Researcher: What is the target?

Modeller: FkpA, an FKBP-type peptidyl-prolyl cis-trans isomerase from Polaribacter sp. Hel1_85, or possibly one domain of it. The site spans strands and their neighbouring loops. All structures and binding effects here are predictions from modelled interfaces, not measurements.

Researcher: The target sequence is MYSETDKMKIIDVTENEIVNKLYVYITEIGIPDFKDKNNPIERKSNPTEMDSIFVNRKGVQLLGNTIDYDNNLFDSADQTWWSLAPTYGLSGQAPSPIKGWIKGFPFFKSGENITNNGPITYNNTGKGYLFIPSGLGYSSINYQLGQTLNALFDKTLVFEVELLDLVENTDHDNDGKPSIKEDTDKDGDPTNDFSDTDNPNLPDYLNPDIN

The starting 68-residue minibinder is SLYEEFSKYFKKPEDIQTAVRVVQESGVSEEEAIKAVLRAKKKGFNLKTLHVYVSQGLTKFVIKRLEQ

Backbone model:
């Protein structure tokens, strides 16, 4: 295990006043597309914590010390977009990934989009694993009335992931300012900035009237 | 086909294929989804960001935003 620690990134993430260790293990370093294929100077950056990502994933509950895809797989999907920042839906509740994804995916590089006269395929994608303690995953301390995720509460999760693509510097409200830049309280987390007193539940990064 | 329809408005094959996927995944009528894609183009709304909203089941929300 020590010989592999140079590929294992250990990130301290505070959630609910508890410091959790997130482990990010990168198995393949991606070689992203150029930002403009017709002017190939700069390649895409890693995602920010606010960006939308296009991913393949398999999620496994880590029971004991083994990764058991046959018995403990709880989640698997390919070619799915996720917004790392919460988005508002018609019900007023935004779907969002767990904190372990939000903090982990910025370490990954995306790949190259290929359109050989057909559907898009992806080459040279970043791949690896996220080892997510329950405080950054599904924790009973975060349980809300009516939630049905009890089987996953308080489990360490392992996600095998592949970052296919992203929307660099995502501008969720299309106001010309990337959502990562809308951190009005300067805490490095734009999701908790609420400047519009007329719409107090609408965060700044979703509010086109707040620059 | 959707590809042929969107080739009238988008030059890059990646954009055409993204538009096709938005329509296919939208969960609303094809006519509604096509209108949303074209409105997004007219407003300069990022096409992949539109696809994100659709993939997250937020198609009706983003359609309303595009109408504003």
């Amino acid at each position: 295990m020590y010989s592999e620690t140079d590929k294992m990134k250990i990130i301290d993430v505070t959630e609910n006043e508890i410091v959790n260790k997130l482990y990010v293990y990168i198995t393949e370093i991606g070689i992203p597309d150029f930002k403009d294929k017709n002017n190939p100077i700069e390649r895409k950056s890693n995602p920010t914590e606010m960006d939308s990502i296009f991913v393949n994933r398999k999620g496994v509950q880590l029971l004991g010390n083994t990764i058991d895809y046959d018995n403990n797989l709880f989640d698997s999907a390919d070619q799915t977009w996720w917004s790392l920042a919460p988005t508002y839906g018609l019900s007023g509740q935004a779907p969002s990934p767990i904190k372990g994804w939000i903090k982990g995916f910025p370490f990954f590089k995306s790949g190259e989009n290929i359109t050989n006269n057909g559907p898009i395929t992806y080459n040279n994608t970043g791949k690896g694993y996220l080892f997510i303690p329950s405080g950054l995953g599904y924790s009973s301390i975060n349980y809300q009335l009516g939630q049905t995720l009890n089987a996953l509460f308080d489990k360490t999760l392992v996600f095998e992931v592949e970052l296919l693509d992203l929307v660099e510097n995502t501008d969720h409200d299309n106001d010309g300012k990337p959502s990562i830049k809308e951190d009005t309280d300067k805490d490095g987390d734009p999701t908790n900035d609420f400047s519009d007193t007329d719409n107090p539940n609408l965060p700044d990064y979703l509010n086109p009237d707040i620059n | 086909s959707l590809y042929e329809e969107f080739s009238k408005y988008f030059k890059k094959p990646e954009d055409i294929q993204t538009a096709v996927r938005v329509v296919q995944e939208s969960g609303v009528s094809e006519e509604e989804a096509i209108k949303a894609v074209l409105r997004a183009k007219k407003k300069g709304f990022n096409l992949k960001t539109l696809h994100v909203y659709v993939s997250q089941g937020l198609t009706k929300f983003v359609i309303k935003r595009l109408e504003q």

Do the binder mutations F61T and R65I together raise predicted binding?

Modeller: They don't; it is about flat, so the parent stays. Both sit in helix 5. Thr61, like the phenylalanine, only grazes target Gly89 and Leu90. Ile65 trades packing on target Asp173 for Asn174 and Gly176, and binder Lys64 settles against Leu90. The separate effects are unknown.

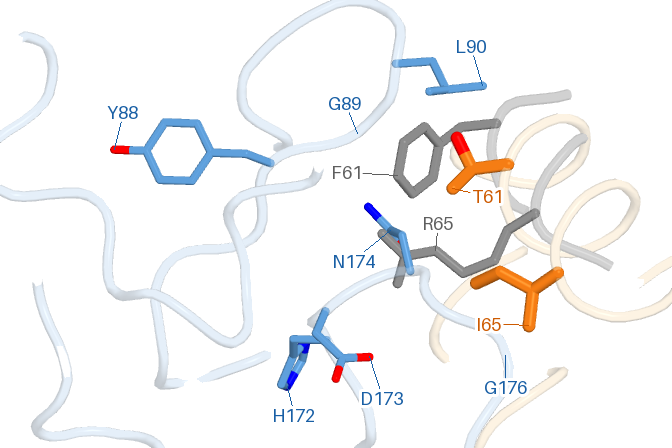
F61T and R65I near target Leu90 and Asp173, with old side chains gray, new ones orange and target residues blue. In every panel, a dashed line is a polar contact in that particular model; the text goes by what most predictions agree on, which may be fewer bonds.

Researcher: How does predicted affinity change with T49Q, in helix 4?

Modeller: It holds roughly steady, and the parent stays. Threonine brushes target Val167, Thr170 and Asp171, while the longer glutamine hydrogen-bonds to Ser52. That bond may only repay the cost of shedding water.

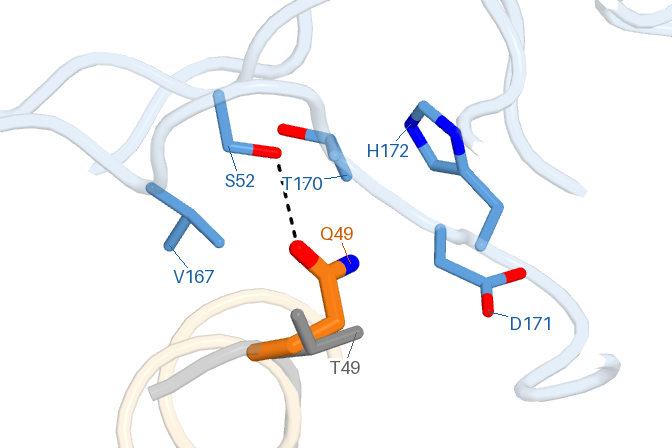
T49Q with target Ser52, Val167, Thr170 and Asp171.

Researcher: Does R65H sacrifice binding strength?

Modeller: Yes, predicted strength drops, so it is set aside. Arginine packs on target Asp173, which the shorter, mostly neutral histidine hardly reaches. Lost packing may matter, though the earlier isoleucine variant suggests a positive charge is not essential.

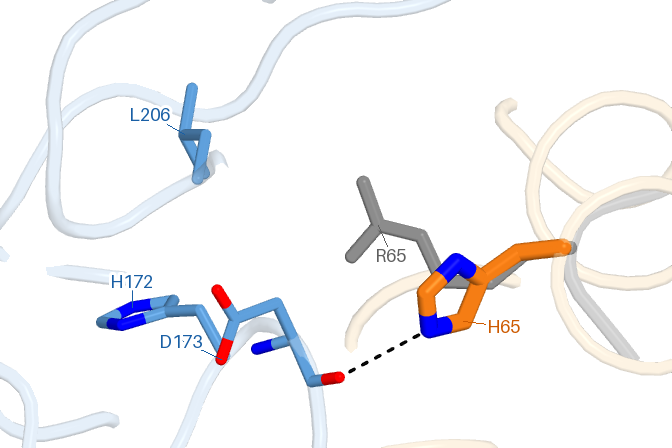
R65H beside target His172 and Asp173.

Researcher: Would you expect Q17R with F45I to loosen the binder's hold?

Modeller: Yes, the predicted hold loosens greatly, and neither is kept. In the parent, Gln17 in helix 2 hydrogen-bonds to the target's Gly118 backbone and packs along Gly118, Pro119 and Ile120. Phe45, in a loop, rests on target Asn174. The variant has no reliable pose, so neither mutation can be singled out.

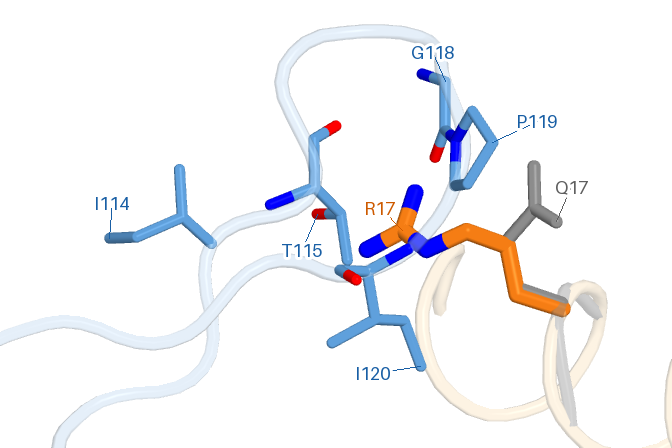
Q17R near target Gly118, Pro119 and Ile120, with the variant laid onto the parent's pose.

Researcher: Do F6L and S55Q raise predicted binding?

Modeller: They do, and this variant becomes the parent. Position 6, in helix 1, makes no consistent target contact either way. In helix 4, Ser55 packs on target Trp81; glutamine keeps that packing and reaches its backbone with a hydrogen bond. That is a plausible explanation, but a contribution from Leu6 cannot be excluded.

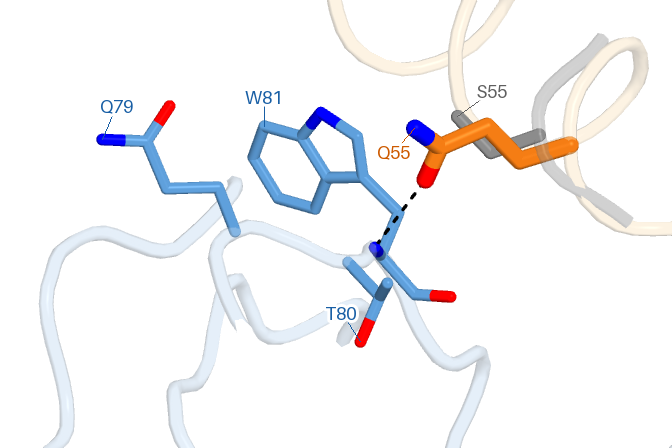
S55Q with target Gln79, Thr80 and Trp81.

Researcher: Describe the change in predicted affinity from F61E.

Modeller: It rises, and the mutation is carried forward. Phenylalanine only skims target Tyr88, whereas glutamate packs on Gly89 and Leu90. Binder Gln55 also gains packing on target Thr80 and a hydrogen bond to the Gln79 backbone. Removing the bulky ring may let the binder seat better.

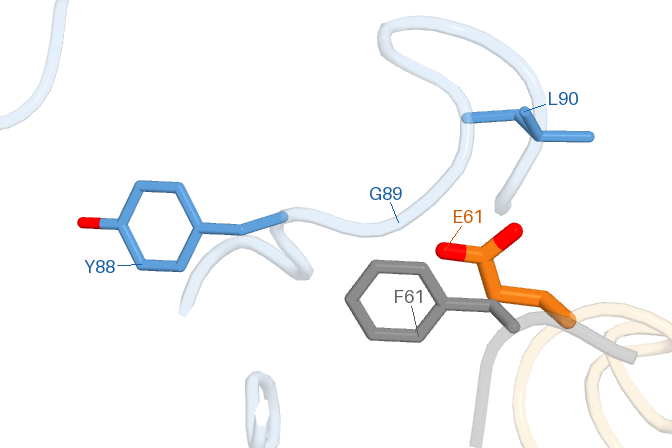
F61E beside target Tyr88, Gly89 and Leu90.

Researcher: Do E14Q and V52T sacrifice strength?

Modeller: Yes, the predicted loss is large, so the parent stands. Glu14 in helix 2 hydrogen-bonds to target Asn113, despite lying near the like-charged Asp165. Val52 in helix 4 packs on target Ser52 and Trp81. The mutations roughly preserve shape but remove a charge and make a nonpolar contact polar. No dependable pose emerges, and either could be responsible.

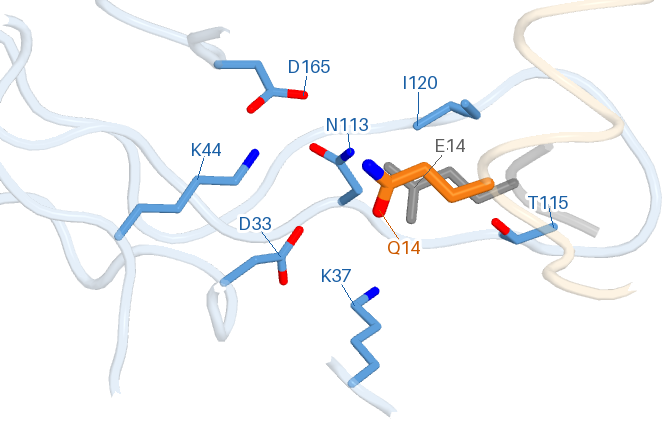
E14Q with target Lys37, Asn113 and Asp165.

Researcher: Would you expect E61A to loosen the hold?

Modeller: No, the predicted hold is about the same, and Glu61 stays. Alanine loses target Gly89 but still packs on Leu90. Glutamate's charge therefore seems dispensable, which fits the idea that losing the ring is what helps.

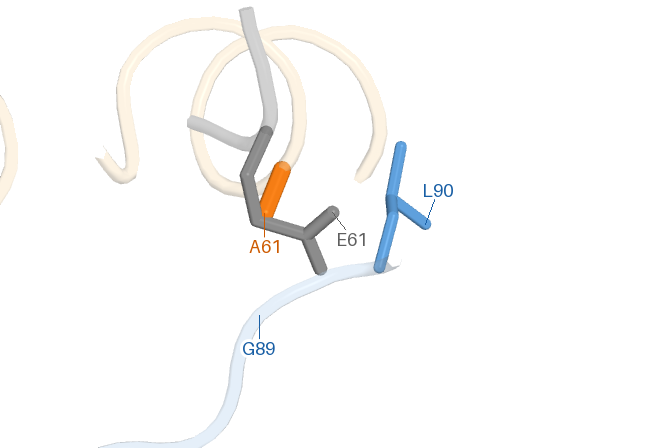
E61A beside target Gly89 and Leu90.

Researcher: Does L58M, in helix 5, raise predicted binding?

Modeller: It doesn't; binding is essentially flat, and leucine stays. Packing moves from target Ala94 to Thr87 and Tyr88. Binder Arg21 loses its bond to the target's Gln79 backbone, and binder Glu14 nears the like-charged Asp33. Either hydrophobic side chain appears acceptable.

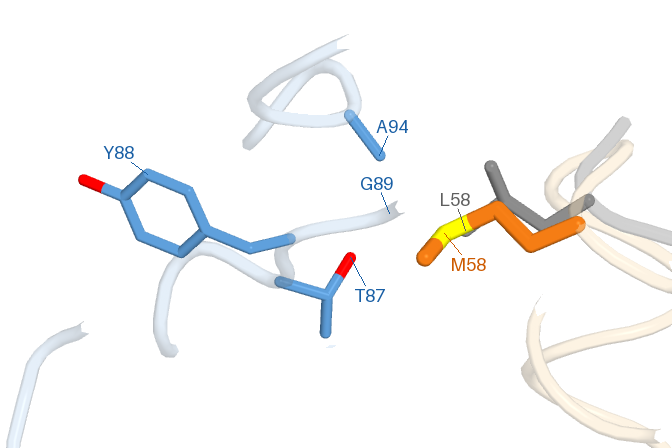
L58M with target Thr87, Tyr88 and Ala94.

Researcher: What happens to predicted affinity with R21K, in helix 2?

Modeller: It falls, so arginine stays. Arginine hydrogen-bonds to both the side chain and backbone of target Gln79, which lysine scarcely contacts. Binder Phe45 also leaves target Asn174. Charge is unchanged, so arginine's reach and multiple hydrogen-bond donors probably matter.

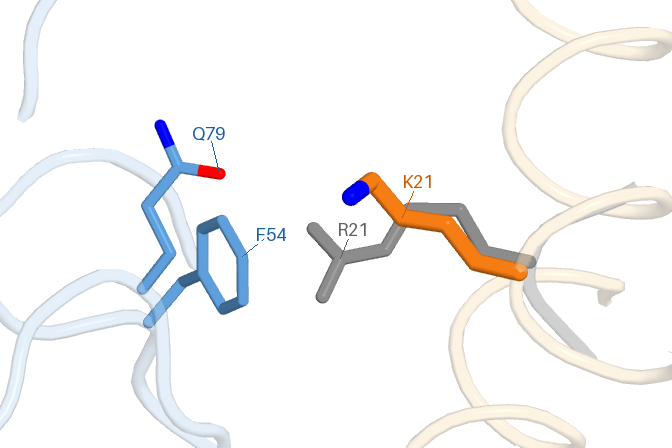
R21K near target Phe54 and Gln79.

Researcher: Do E14Y and Y53H sacrifice strength?

Modeller: Yes, predicted strength declines, and both are dropped. Tyr14 gives up glutamate's hydrogen bond to target Asn113 for one to Asp165, and packs on Asn113, Ile120 and Tyr122. In helix 4, His53 loses tyrosine's bond to the target's His172 backbone and finds no lasting contact. The pose shifts, and binder Phe45 leaves Asn174. Either mutation could account for the decline.

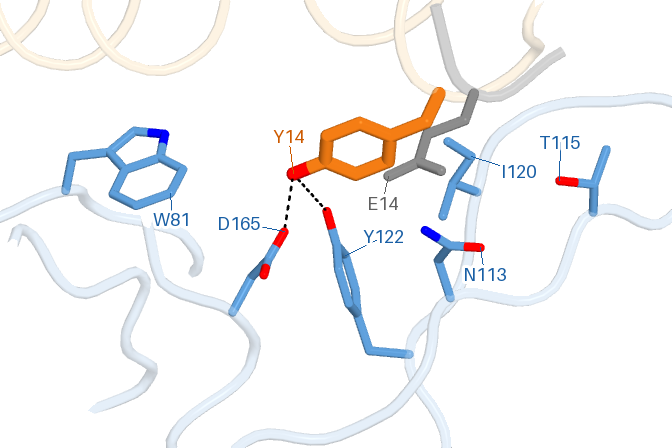
E14Y with target Asn113, Ile120, Tyr122 and Asp165.

Researcher: Would you expect Y53F alone to loosen the hold?

Modeller: Yes, it loosens in the prediction, so tyrosine stays. Phenylalanine packs on target Thr87 but lacks the hydroxyl for bonding to the His172 backbone. That bond seems worth more than the new packing.

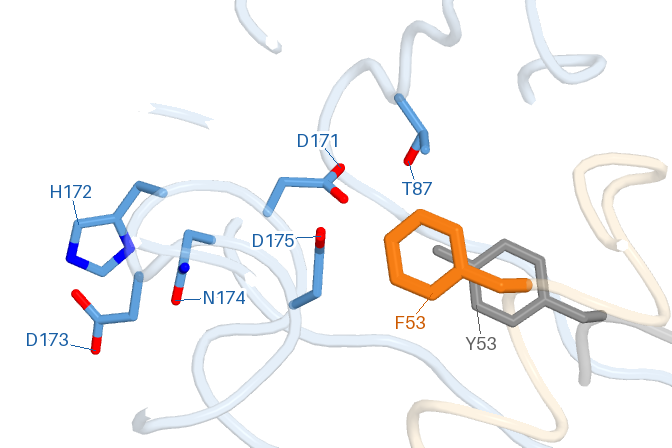
Y53F near target Thr87 and His172.

Researcher: Does K48L, in helix 4, raise predicted binding?

Modeller: It doesn't; it lowers it sharply and is not kept. Lysine packs on target Trp81 and Val167 and forms a salt bridge with Asp165, despite the nearby target Lys44. Leucine keeps only the packing. Binder Glu14 also loses target Asn113, while binder Arg21 picks up Ile120 and Tyr122. The salt bridge probably anchors this region.

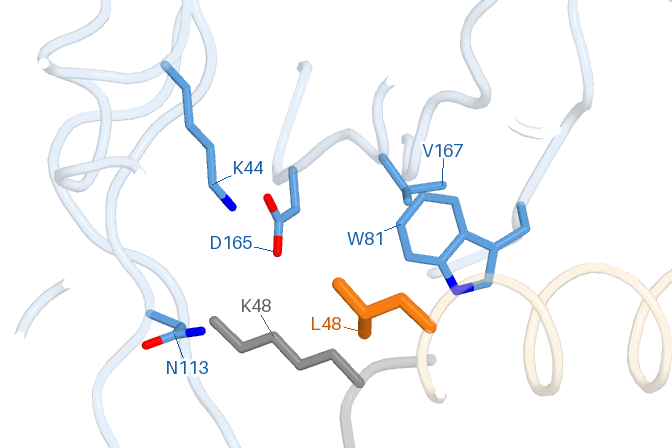
K48L with target Lys44, Trp81, Asp165 and Val167.

Researcher: How does predicted affinity respond to Q17V?

Modeller: It falls steeply, so the parent stays. Valine packs only on target Ile120, losing Pro119 and the hydrogen bond to the Gly118 backbone. The pose shifts, with binder Phe45 leaving Asn174 and binder Tyr53 trading His172 for Thr87. Glutamine's length and amide likely hold helix 2 against this loop.

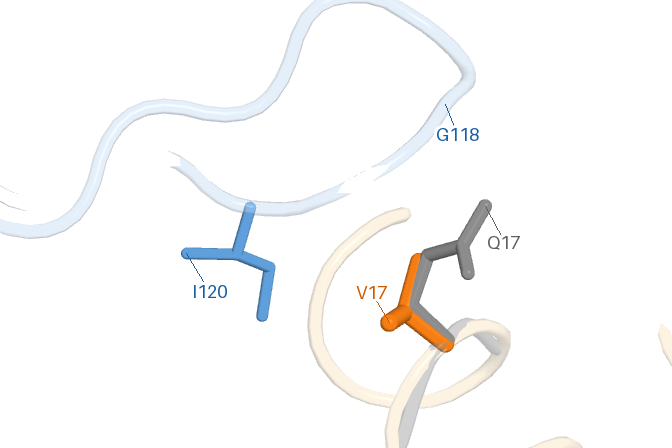
Q17V near target Gly118 and Ile120, with the parent laid onto the new pose.

Researcher: Does K12D, in a binder loop, sacrifice strength?

Modeller: No, predicted strength improves, making this the parent. Lysine has no stable target contact, but aspartate forms a salt bridge with target Lys37. The pose shifts, and binder Glu14 also pairs with Lys37, though it nears Asp33. Binder Gln56 replaces Leu58 against target Ala94, and Arg21 loses its bond to the Gln79 backbone. Complementing Lys37's charge plausibly outweighs the losses.

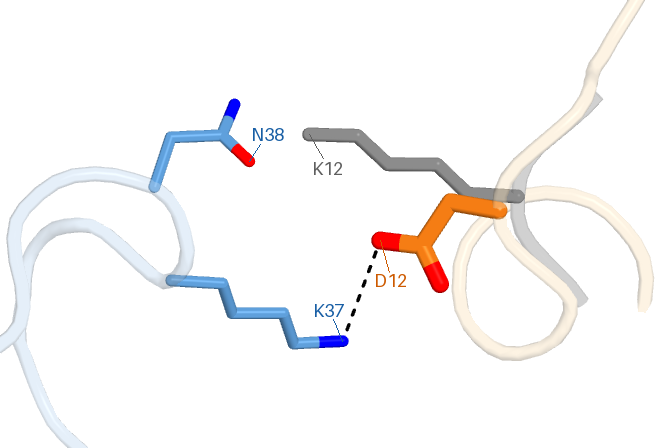
K12D beside target Lys37 and Asn38.

Researcher: Would you expect K48L to loosen this parent's hold?

Modeller: Yes, the predicted hold is far weaker, and lysine stays. Leucine again packs on target Trp81 and Val167 without bridging to Asp165. The pose shifts, and binder Arg21 again gains Ile120 and Tyr122. The same result in two parents strengthens the case for the salt bridge.

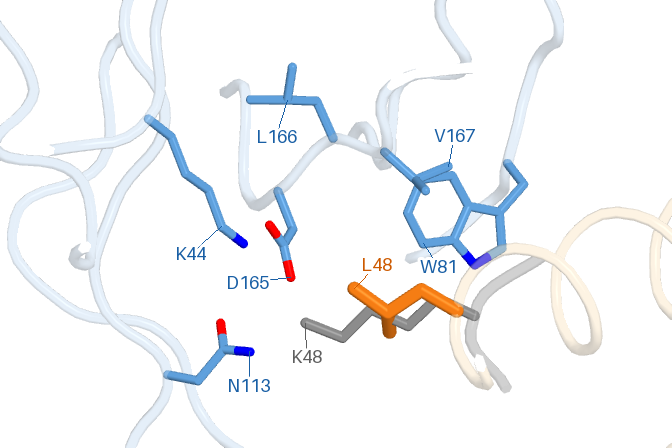
K48L near target Trp81, Asp165 and Val167.

Researcher: Which design is best overall?

Modeller: The one carrying F6L, K12D, S55Q and F61E. It has a confidently modelled interface and is predicted to bind far better than the start.

Its sequence is SLYEELSKYFKDPEDIQTAVRVVQESGVSEEEAIKAVLRAKKKGFNLKTLHVYVQQGLTKEVIKRLEQ

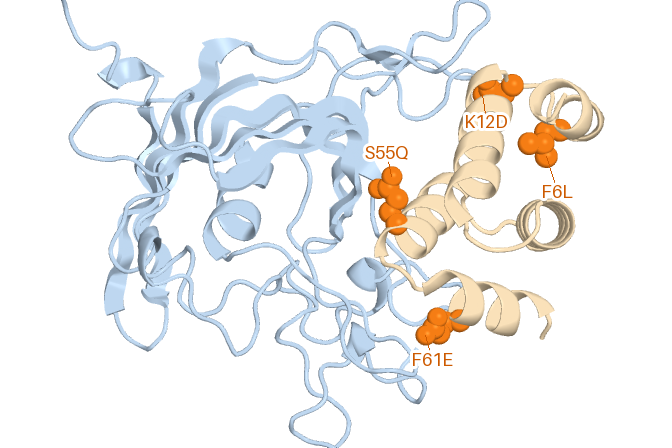
The final complex, with the target pale blue, the binder pale orange and side chains that differ from the start as orange spheres.

Researcher: What does this target want from a binder?

Modeller: The predictions favor packing around target Trp81, supplied by binder Lys48, His51, Val52 and Gln55, together with well-placed polar contacts. Lys48 pairs with target Asp165, Gln17 bonds to the Gly118 backbone, Arg21 bonds to Gln79, and acidic residues at binder positions 12 and 14 meet Lys37. Tyrosine is favored at 53, although its His172 bond is not evident in the final model. Positions 49 and 58 tolerate the alternatives tried, and 61 accepts glutamate or alanine.

The predictions argue against phenylalanine at 61, histidine at 65, and replacements that erase a hydrogen bond or salt bridge at 17, 21, 48 or 53, even when packing or charge is preserved.